The target is a multicopper oxidase domain-containing protein from Actinomycetes.

Target sequence: MATSPQIAGPLPGSEPDLSGEPIAQSRSVALSDDGGNNFWINGKLFDMNKPTFKKPATLGTVEEWTLTNTSGHDHPFHLHIAPFQVLSVNGVAQHPADYMDTVSVPHAVNGAAGKVVIRIRFSDFTGIWMFHCHITGHEDNGMMGYVNVIAAGSSG

Starting minibinder: SSERMTLREFMDRMRELFGDQYSERAFDAFYRYLRENLGYDDLDEEVEPNKMFRIFFRYMERNYR

Folding the sequences together gives this model.
Amino acid sequence: MATSPQIAGPLPGSEPDLSGEPIAQSRSVALSDDGGNNFWINGKLFDMNKPTFKKPATLGTVEEWTLTNTSGHDHPFHLHIAPFQVLSVNGVAQHPADYMDTVSVPHAVNGAAGKVVIRIRFSDFTGIWMFHCHITGHEDNGMMGYVNVIAAGSSG
Amino acid sequence: SSERMTLREFMDRMRELFGDQYSERAFDAFYRYLRENLGYDDLDEEVEPNKMFRIFFRYMERNYR
């Protein structure tokens, strides 16, 4: 049977609702491609030596990320380490009590980018938190990134 | 930028970056996978870091998450 990393829908349980939490940072994750072999996050191909965001996340805090997609492909956005809550898809509010590790960011329609808003609590683990399009070909062709998570009180 | 990195250096870097997330057994299993399935049998051979990172991350995702 499939394990937790293969579950694309809401996780059952008693996870706290993050929609009312103070947010420490807001970030933009822009997904795009050239219709060929290049798949970008924030206009860049993956480079293991360059985090997607220079500013780290702080352990224990909640951030709100806006995922956008200007391409003609739906991109399932996958976050490692901890699941996230989905607040909205294309402006339509979601019931955020459930957590997911993957959400499809819709392709652009009539020049309007697909848009998903999520909240992430950076709990339990410092270090590199990877994220990527969950389609193997897109991940392998550059649609992967990361953020560094540091302990509270550290200077990043 | 320097593109020189041996497989040994790559593996040491992965332990440094991800040692909180994966056990030593997982790193050993990944090296065995590299040797047995992909032909990386020499820790002193040079590897392309971004390609090797994608191989490492996909392996760990499939086997240990």
């Amino acid at each position: 049977m499939a394990t937790s990393p293969q579950i694309a829908g809401p996780l059952p349980g008693s996870e706290p609702d993050l929609s009312g939490e103070p947010i420490a940072q807001s970030r933009s994750v822009a997904l795009s491609d050239d219709g060929g072999n290049n798949f970008w996050i924030n206009g860049k191909l993956f480079d293991m030596n360059k985090p997607t965001f220079k500013k780290p996340a702080t352990l224990g805090t909640v951030e709100e990320w806006t995922l956008t997609n200007t391409s003609g492909h739906d991109h399932p956005f996958h976050l490692h380490i901890a699941p996230f809550q989905v607040l909205s898809v294309n402006g339509v509010a979601q019931h955020p009590a459930d957590y997911m590790d993957t959400v499809s960011v819709p392709h652009a329609v009539n020049g309007a980018a697909g848009k998903v808003v999520i909240r992430i609590r950076f709990s339990d683990f410092t270090g590199i938190w990877m994220f990527h399009c969950h389609i193997t070909g897109h991940e392998d062709n550059g649609m992967m990134g990361y953020v560094n998570v540091i302990a509270a009180g550290s200077s990043g | 930028s320097s593109e020189r990195m041996t497989l040994r250096e790559f593996m040491d870097r992965m332990r440094e970056l991800f040692g909180d997330q994966y056990s030593e057994r997982a790193f050993d299993a990944f090296y065995r996978y590299l040797r047995e399935n992909l032909g990386y049998d020499d820790l002193d051979e040079e590897v392309e870091p971004n390609k090797m990172f994608r191989i490492f991350f996909r392996y760990m995702e499939r086997n240990y998450r």

All structures and all changes in binding described here are computational predictions, and none has been checked by experiment.

The first step, F18H in binder helix 1, scores above the starting design and becomes the baseline. With Phe18 the binder cannot be placed reliably on the target. His18 only grazes target Thr126, Gly127 and Ile128, so its contacts do little to explain the gain.

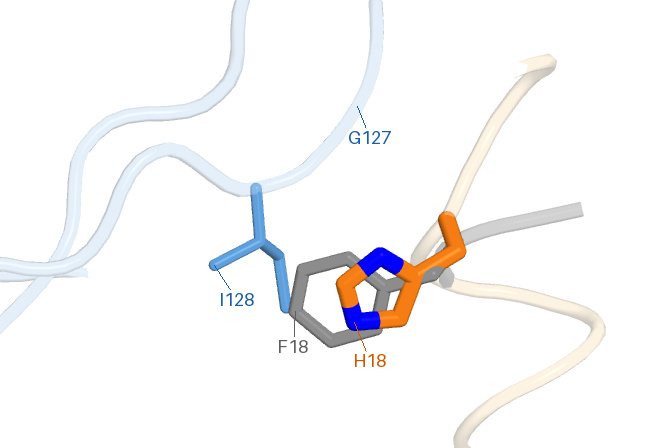
F18H near target Gly127 and Ile128, with the old binder laid onto the new pose, the old side chain gray, the new one orange and target residues blue. These views use one predicted model apiece and draw its polar contacts as dashes; only those that persist from model to model count as bonds in the text.

D20E scores below the baseline. In the loop after helix 1, binder Asp20 hydrogen-bonds to target Thr126 through both backbone and side chain. Glu20 leaves the pose uncertain, and since the charge is the same, its extra length is the likely problem.

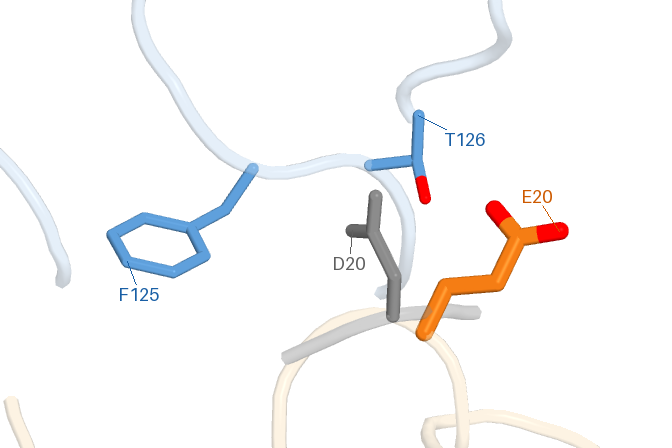
D20E near target Phe125 and Thr126, with the variant laid onto the earlier pose.

With F53R, in helix 3, the design scores far below the baseline. Binder Phe53 nestles among target Phe46, Met48, Ile128, Met130, Met144 and Tyr146. Arginine yields no dependable pose, probably because this hydrophobic patch cannot accommodate a buried charge.

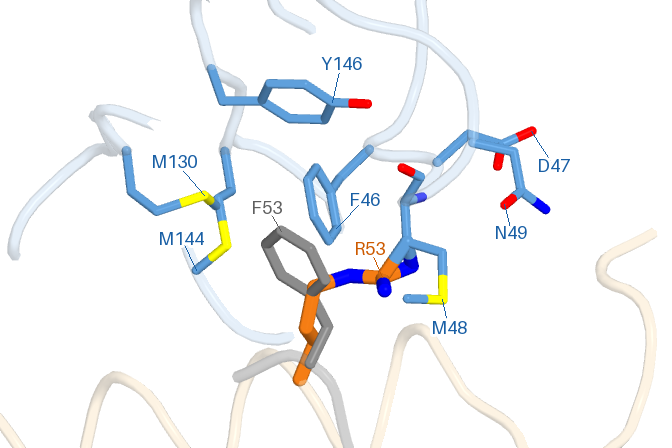
F53R among target Phe46, Met48, Met130, Met144 and Tyr146.

R58H, further along helix 3, scores above the baseline and is kept. Binder Arg58 forms salt bridges with target Glu139 and Asp140, whereas His18's new companion His58 rests against target His132 and Glu139 and hydrogen-bonds to the latter. The compact polar ring may fit well enough to offset losing those bridges and a backbone hydrogen bond between binder Leu17 and target Ile128.

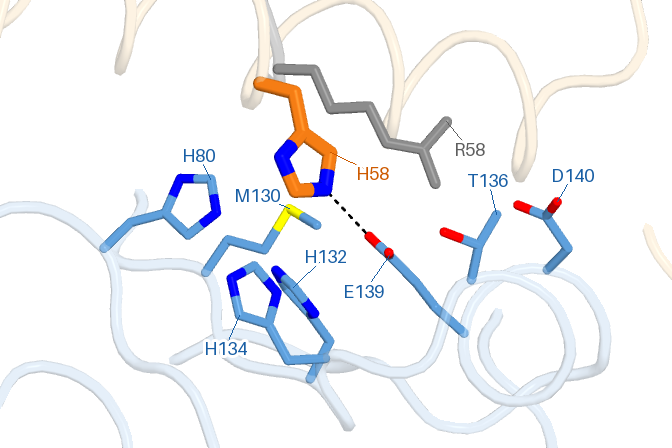
R58H beside target His132, Glu139 and Asp140.

The helix 1 mutation L17D scores far below the baseline. Binder Leu17 makes a nonpolar contact with target Ile128, which the short, charged Asp17 does not replace. Binder Asp20 also loses its hydrogen bonds to target Thr126, and new helix 3 contacts with target His80 and Ile81 apparently do not compensate.

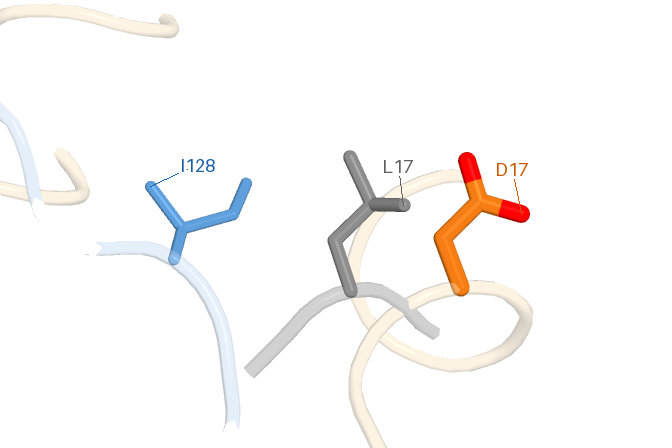
L17D next to target Ile128.

Together, H18F/D20A/E46M score far below the baseline. Binder Phe18 reaches target Ile128 and Met130, but Ala20 and the neighboring Gln21 lose their hold on target Thr126. Binder position 46 has no lasting contact either way. The detached loop is a plausible cause, though this step cannot apportion the blame.

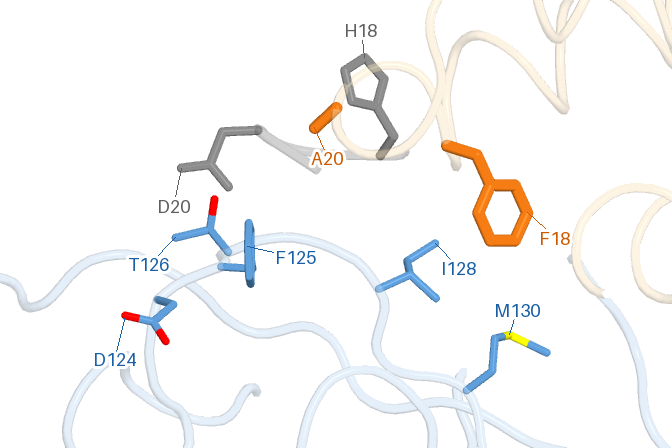
H18F and D20A near target Thr126, Ile128 and Met130.

S1G/E3K/R54K scores above the baseline, and all three mutations carry forward. Binder Gly1 and Lys3 make no steady contact, while Lys54 keeps arginine's salt bridge to target Asp140 and its packing against Glu139 and Met144. Binder His18 settles onto target Gly127 and Ile128 as Asp20 gives up its bonds to target Thr126. No single mutation can be credited.

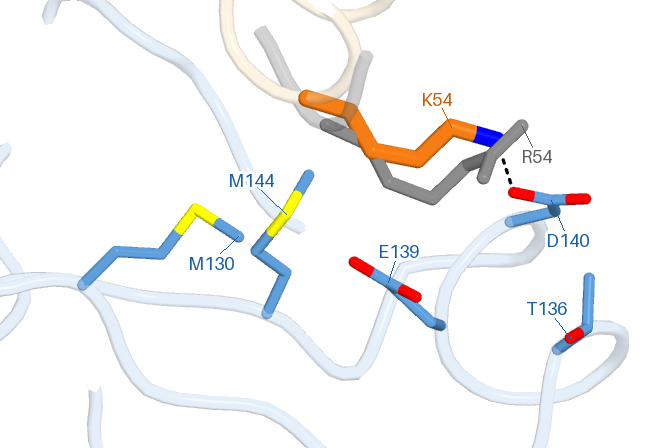
R54K beside target Glu139, Asp140 and Met144.

Y22F scores below the baseline. Binder loop residue Tyr22 only brushes target Ile81, and Phe22 has no lasting contact. The hydroxyl seems to matter, but the contacts do not show why.

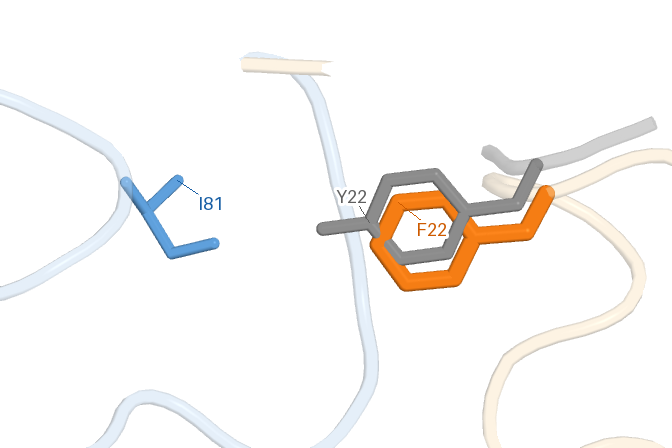
Y22F near target Ile81.

The next step, F57I in helix 3, scores below the baseline. Both side chains lie against target Ile128 and Met130, but the pose moves and binder Leu17 and His18 lose contacts with target Ile128. A smaller, branched side chain may not seat the helix as the flat ring does.

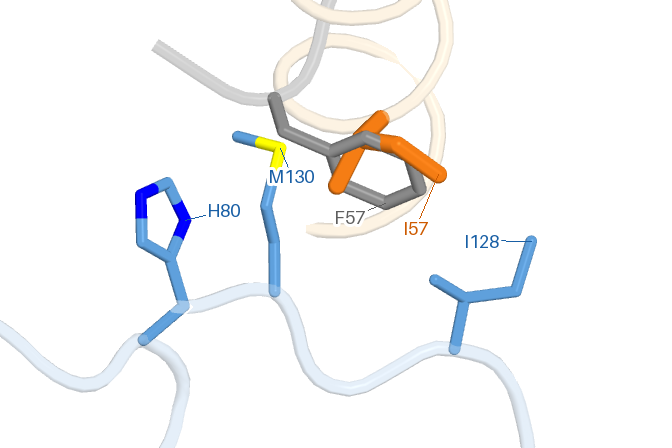
F57I beside target His80, Ile128 and Met130.

With K54G the binder scores far below the baseline. Glycine forfeits the salt bridge to target Asp140 and the packing against target Glu139 and Met144, and helix 1 loses contacts at target Gly127 and Ile128. Losing the charge pair probably hurts, and glycine may also loosen helix 3.

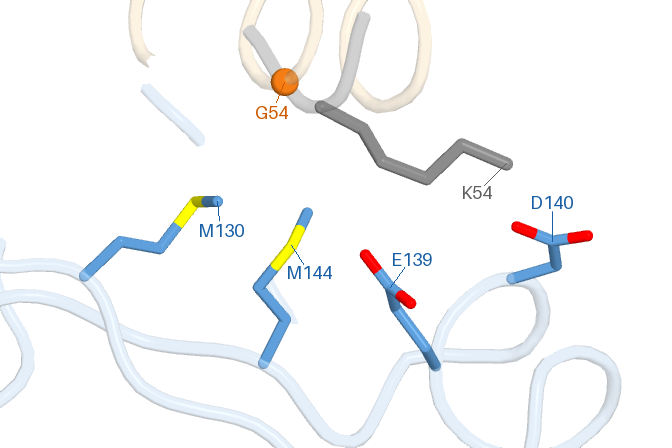
K54G near target Glu139, Asp140 and Met144.

H18F on its own scores far below the baseline. Binder Phe18 still touches target Ile128 but cannot supply histidine's hydrogen bond to that residue's backbone. The binder shifts, and its Asn50 loses hydrogen bonds to target Phe46 and Met48, suggesting that a bulky nonpolar ring here disturbs the wider interface.

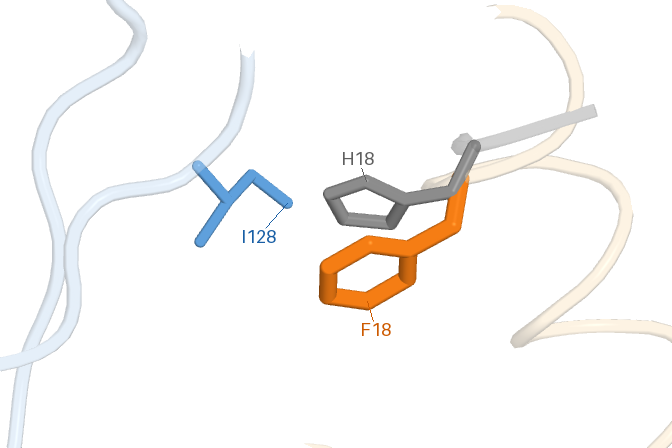
H18F beside target Ile128, with the old binder laid onto the new pose.

The combination Q21Y/K54E/E61D scores far below the baseline. Binder Glu54 loses the salt bridge to target Asp140 and puts a negative charge near target Glu139. In the shifted pose, binder residue 21 moves from target Phe125 to Gly127, and residue 61 leaves target His78 and His80 for Ile81. Repulsion likely contributes, but its effect is not isolated.

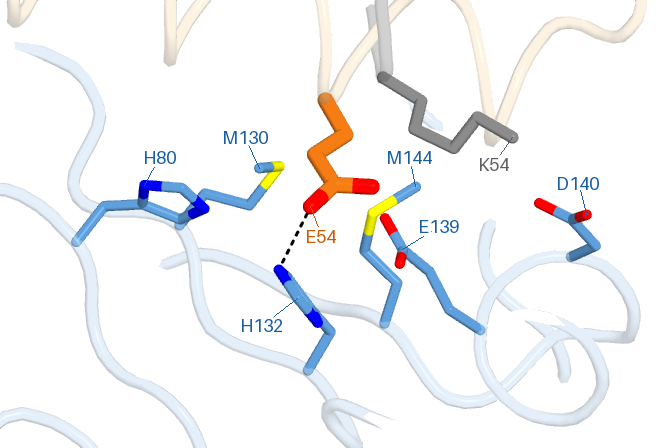
K54E near target Met130, Glu139 and Asp140.

F53Y scores far below the baseline. Binder Tyr53 retains contact with target Phe46, Met48, Met130 and Tyr146, but loses Ile128 and Met144 as the pose changes. As with arginine, the hydrophobic patch appears to resist a polar group, even a single added hydroxyl.

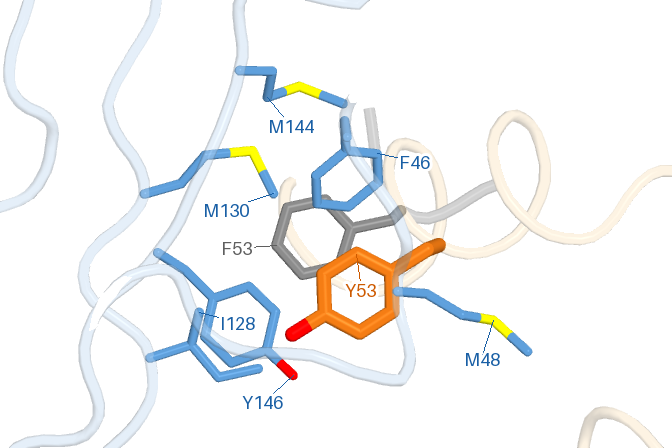
F53Y among target Phe46, Met48, Ile128, Met130, Met144 and Tyr146.

H18A scores above the baseline and is adopted. Binder Ala18 has no steady contact, but Gln21 takes over histidine's packing against target Gly127 and Ile128 and its hydrogen bond to the Ile128 backbone. Histidine is therefore dispensable, and the order of alanine over histidine over phenylalanine suggests that less bulk suits this position.

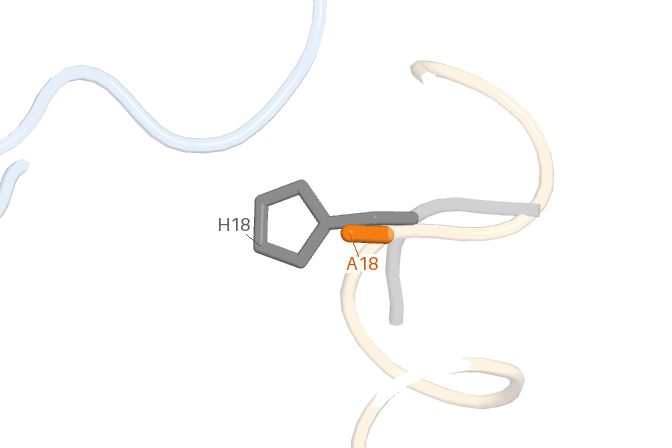
H18A, with the old binder laid onto the new pose and no target residue close enough to draw.

L17Y/Y22F/H58Y scores far below the baseline. Binder Tyr17 turns light contacts with target Met48 and Ile128 into packing and hydrogen bonds, and Tyr58 adds target His80, Met130 and His132 while keeping Glu139. However, binder Gln21 loses its packing, and Y22F is already known to score lower alone. The contacts leave the size of the drop unexplained.

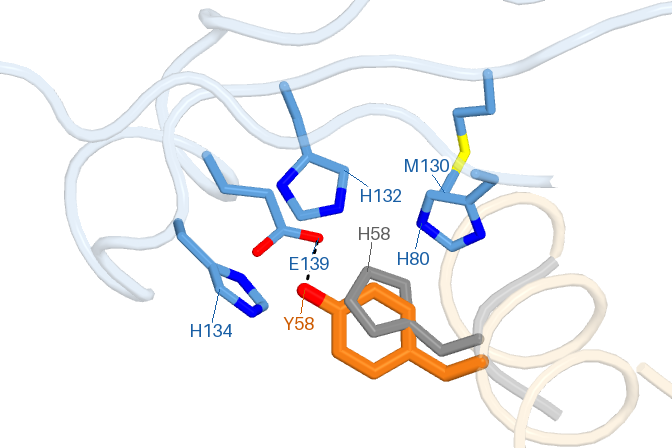
H58Y beside target His80, Met130, His132 and Glu139.

With Q21R/F53M/R65A, the design scores far below the baseline. Binder residue 21 trades target Gly127 and Ile128 for Ile81 and Phe125, and residue 65 loses a faint touch on target Ile81. Binder Met53 meets the same target residues as Phe53. Its flexible chain may fill the patch less well, though the three effects cannot be separated.

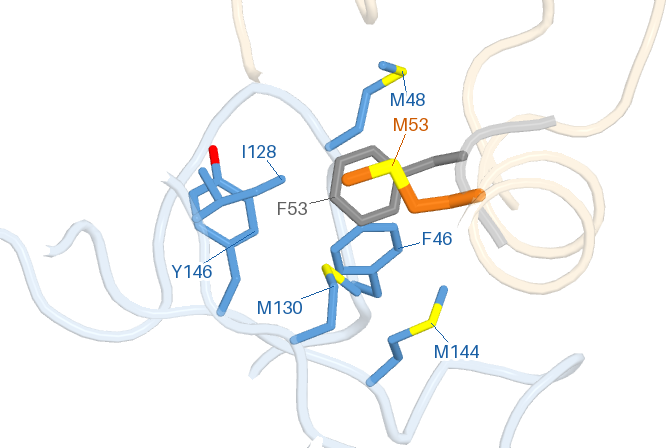
F53M among target Phe46, Met48, Met130 and Tyr146.

Q21K scores above the baseline and is retained. Binder Lys21 lies against target Phe125, giving up glutamine's contacts with Gly127 and Ile128. Binder Ala18 gains a backbone-to-backbone hydrogen bond with target Ile128, and Asp20 bonds to target Thr126 again. Moving this side chain aside may let the binder's main chain approach the target strand.

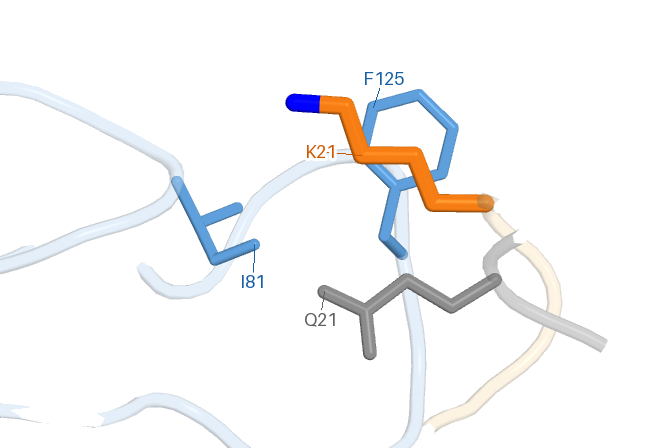
Q21K near target Ile81 and Phe125, with the old binder laid onto the new pose.

F10W/N50T/E61L scores far below the baseline and leaves no trustworthy pose. Beforehand, binder Phe10 leans on target Met48, Asn50 hydrogen-bonds to the backbone of target Phe46 and Met48, and Glu61 hydrogen-bonds to target His78. Tryptophan's bulk, threonine's shorter reach or leucine's lack of a polar group could each be responsible.

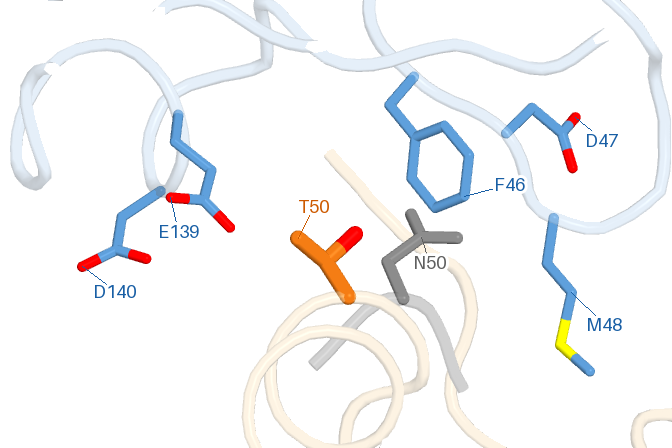
N50T beside target Phe46, Asp47 and Met48.

The best design carries S1G/E3K/H18A/Q21K/R54K/R58H, scores far above the start and has a confidently predicted interface.

Its sequence is: GSKRMTLREFMDRMRELAGDKYSERAFDAFYRYLRENLGYDDLDEEVEPNKMFKIFFHYMERNYR

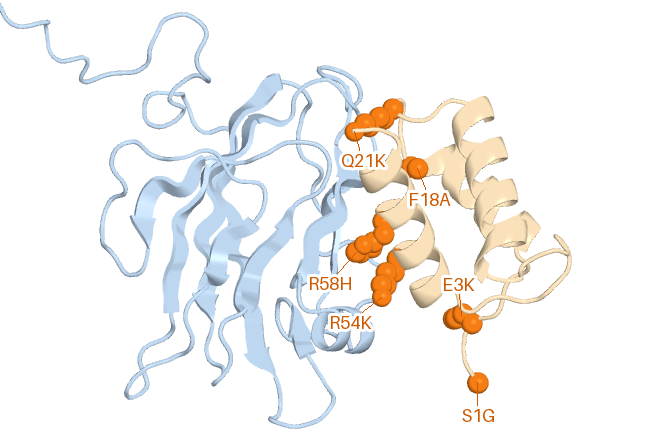
The whole final complex, with the target pale blue, the binder pale orange and side chains that differ from the start as orange spheres.

The predictions favor a hydrophobic center on helix 3. Binder Phe53 sits among target Phe46, Met48, Ile128, Met130 and Tyr146, and binder Phe57 covers target Ile128 and Met130. Phenylalanine outscores the alternatives tried at both sites. Binder Phe10 and Pro49 add packing against target Met48.

Around this center, they favor a positive residue at binder position 54 to pair with target Asp140, and histidine at 58 to bond with target Glu139. Binder Arg13, Asn50 and Glu61 hydrogen-bond to target Asn49, the Phe46 and Met48 backbone, and His78 respectively, although none is tested alone. Opposite target Phe125 to Ile128, the preferred binder residues are a nonpolar Leu17, a small Ala18, a short acidic Asp20 and Lys21, with Tyr22 retained next to them.

The predictions argue against polar groups at binder position 53, isoleucine at 57, glycine and probably an acid at 54, aspartate at 17, phenylalanine at 18 or 22, and glutamate at 20. Extra contacts alone do not ensure better predicted binding.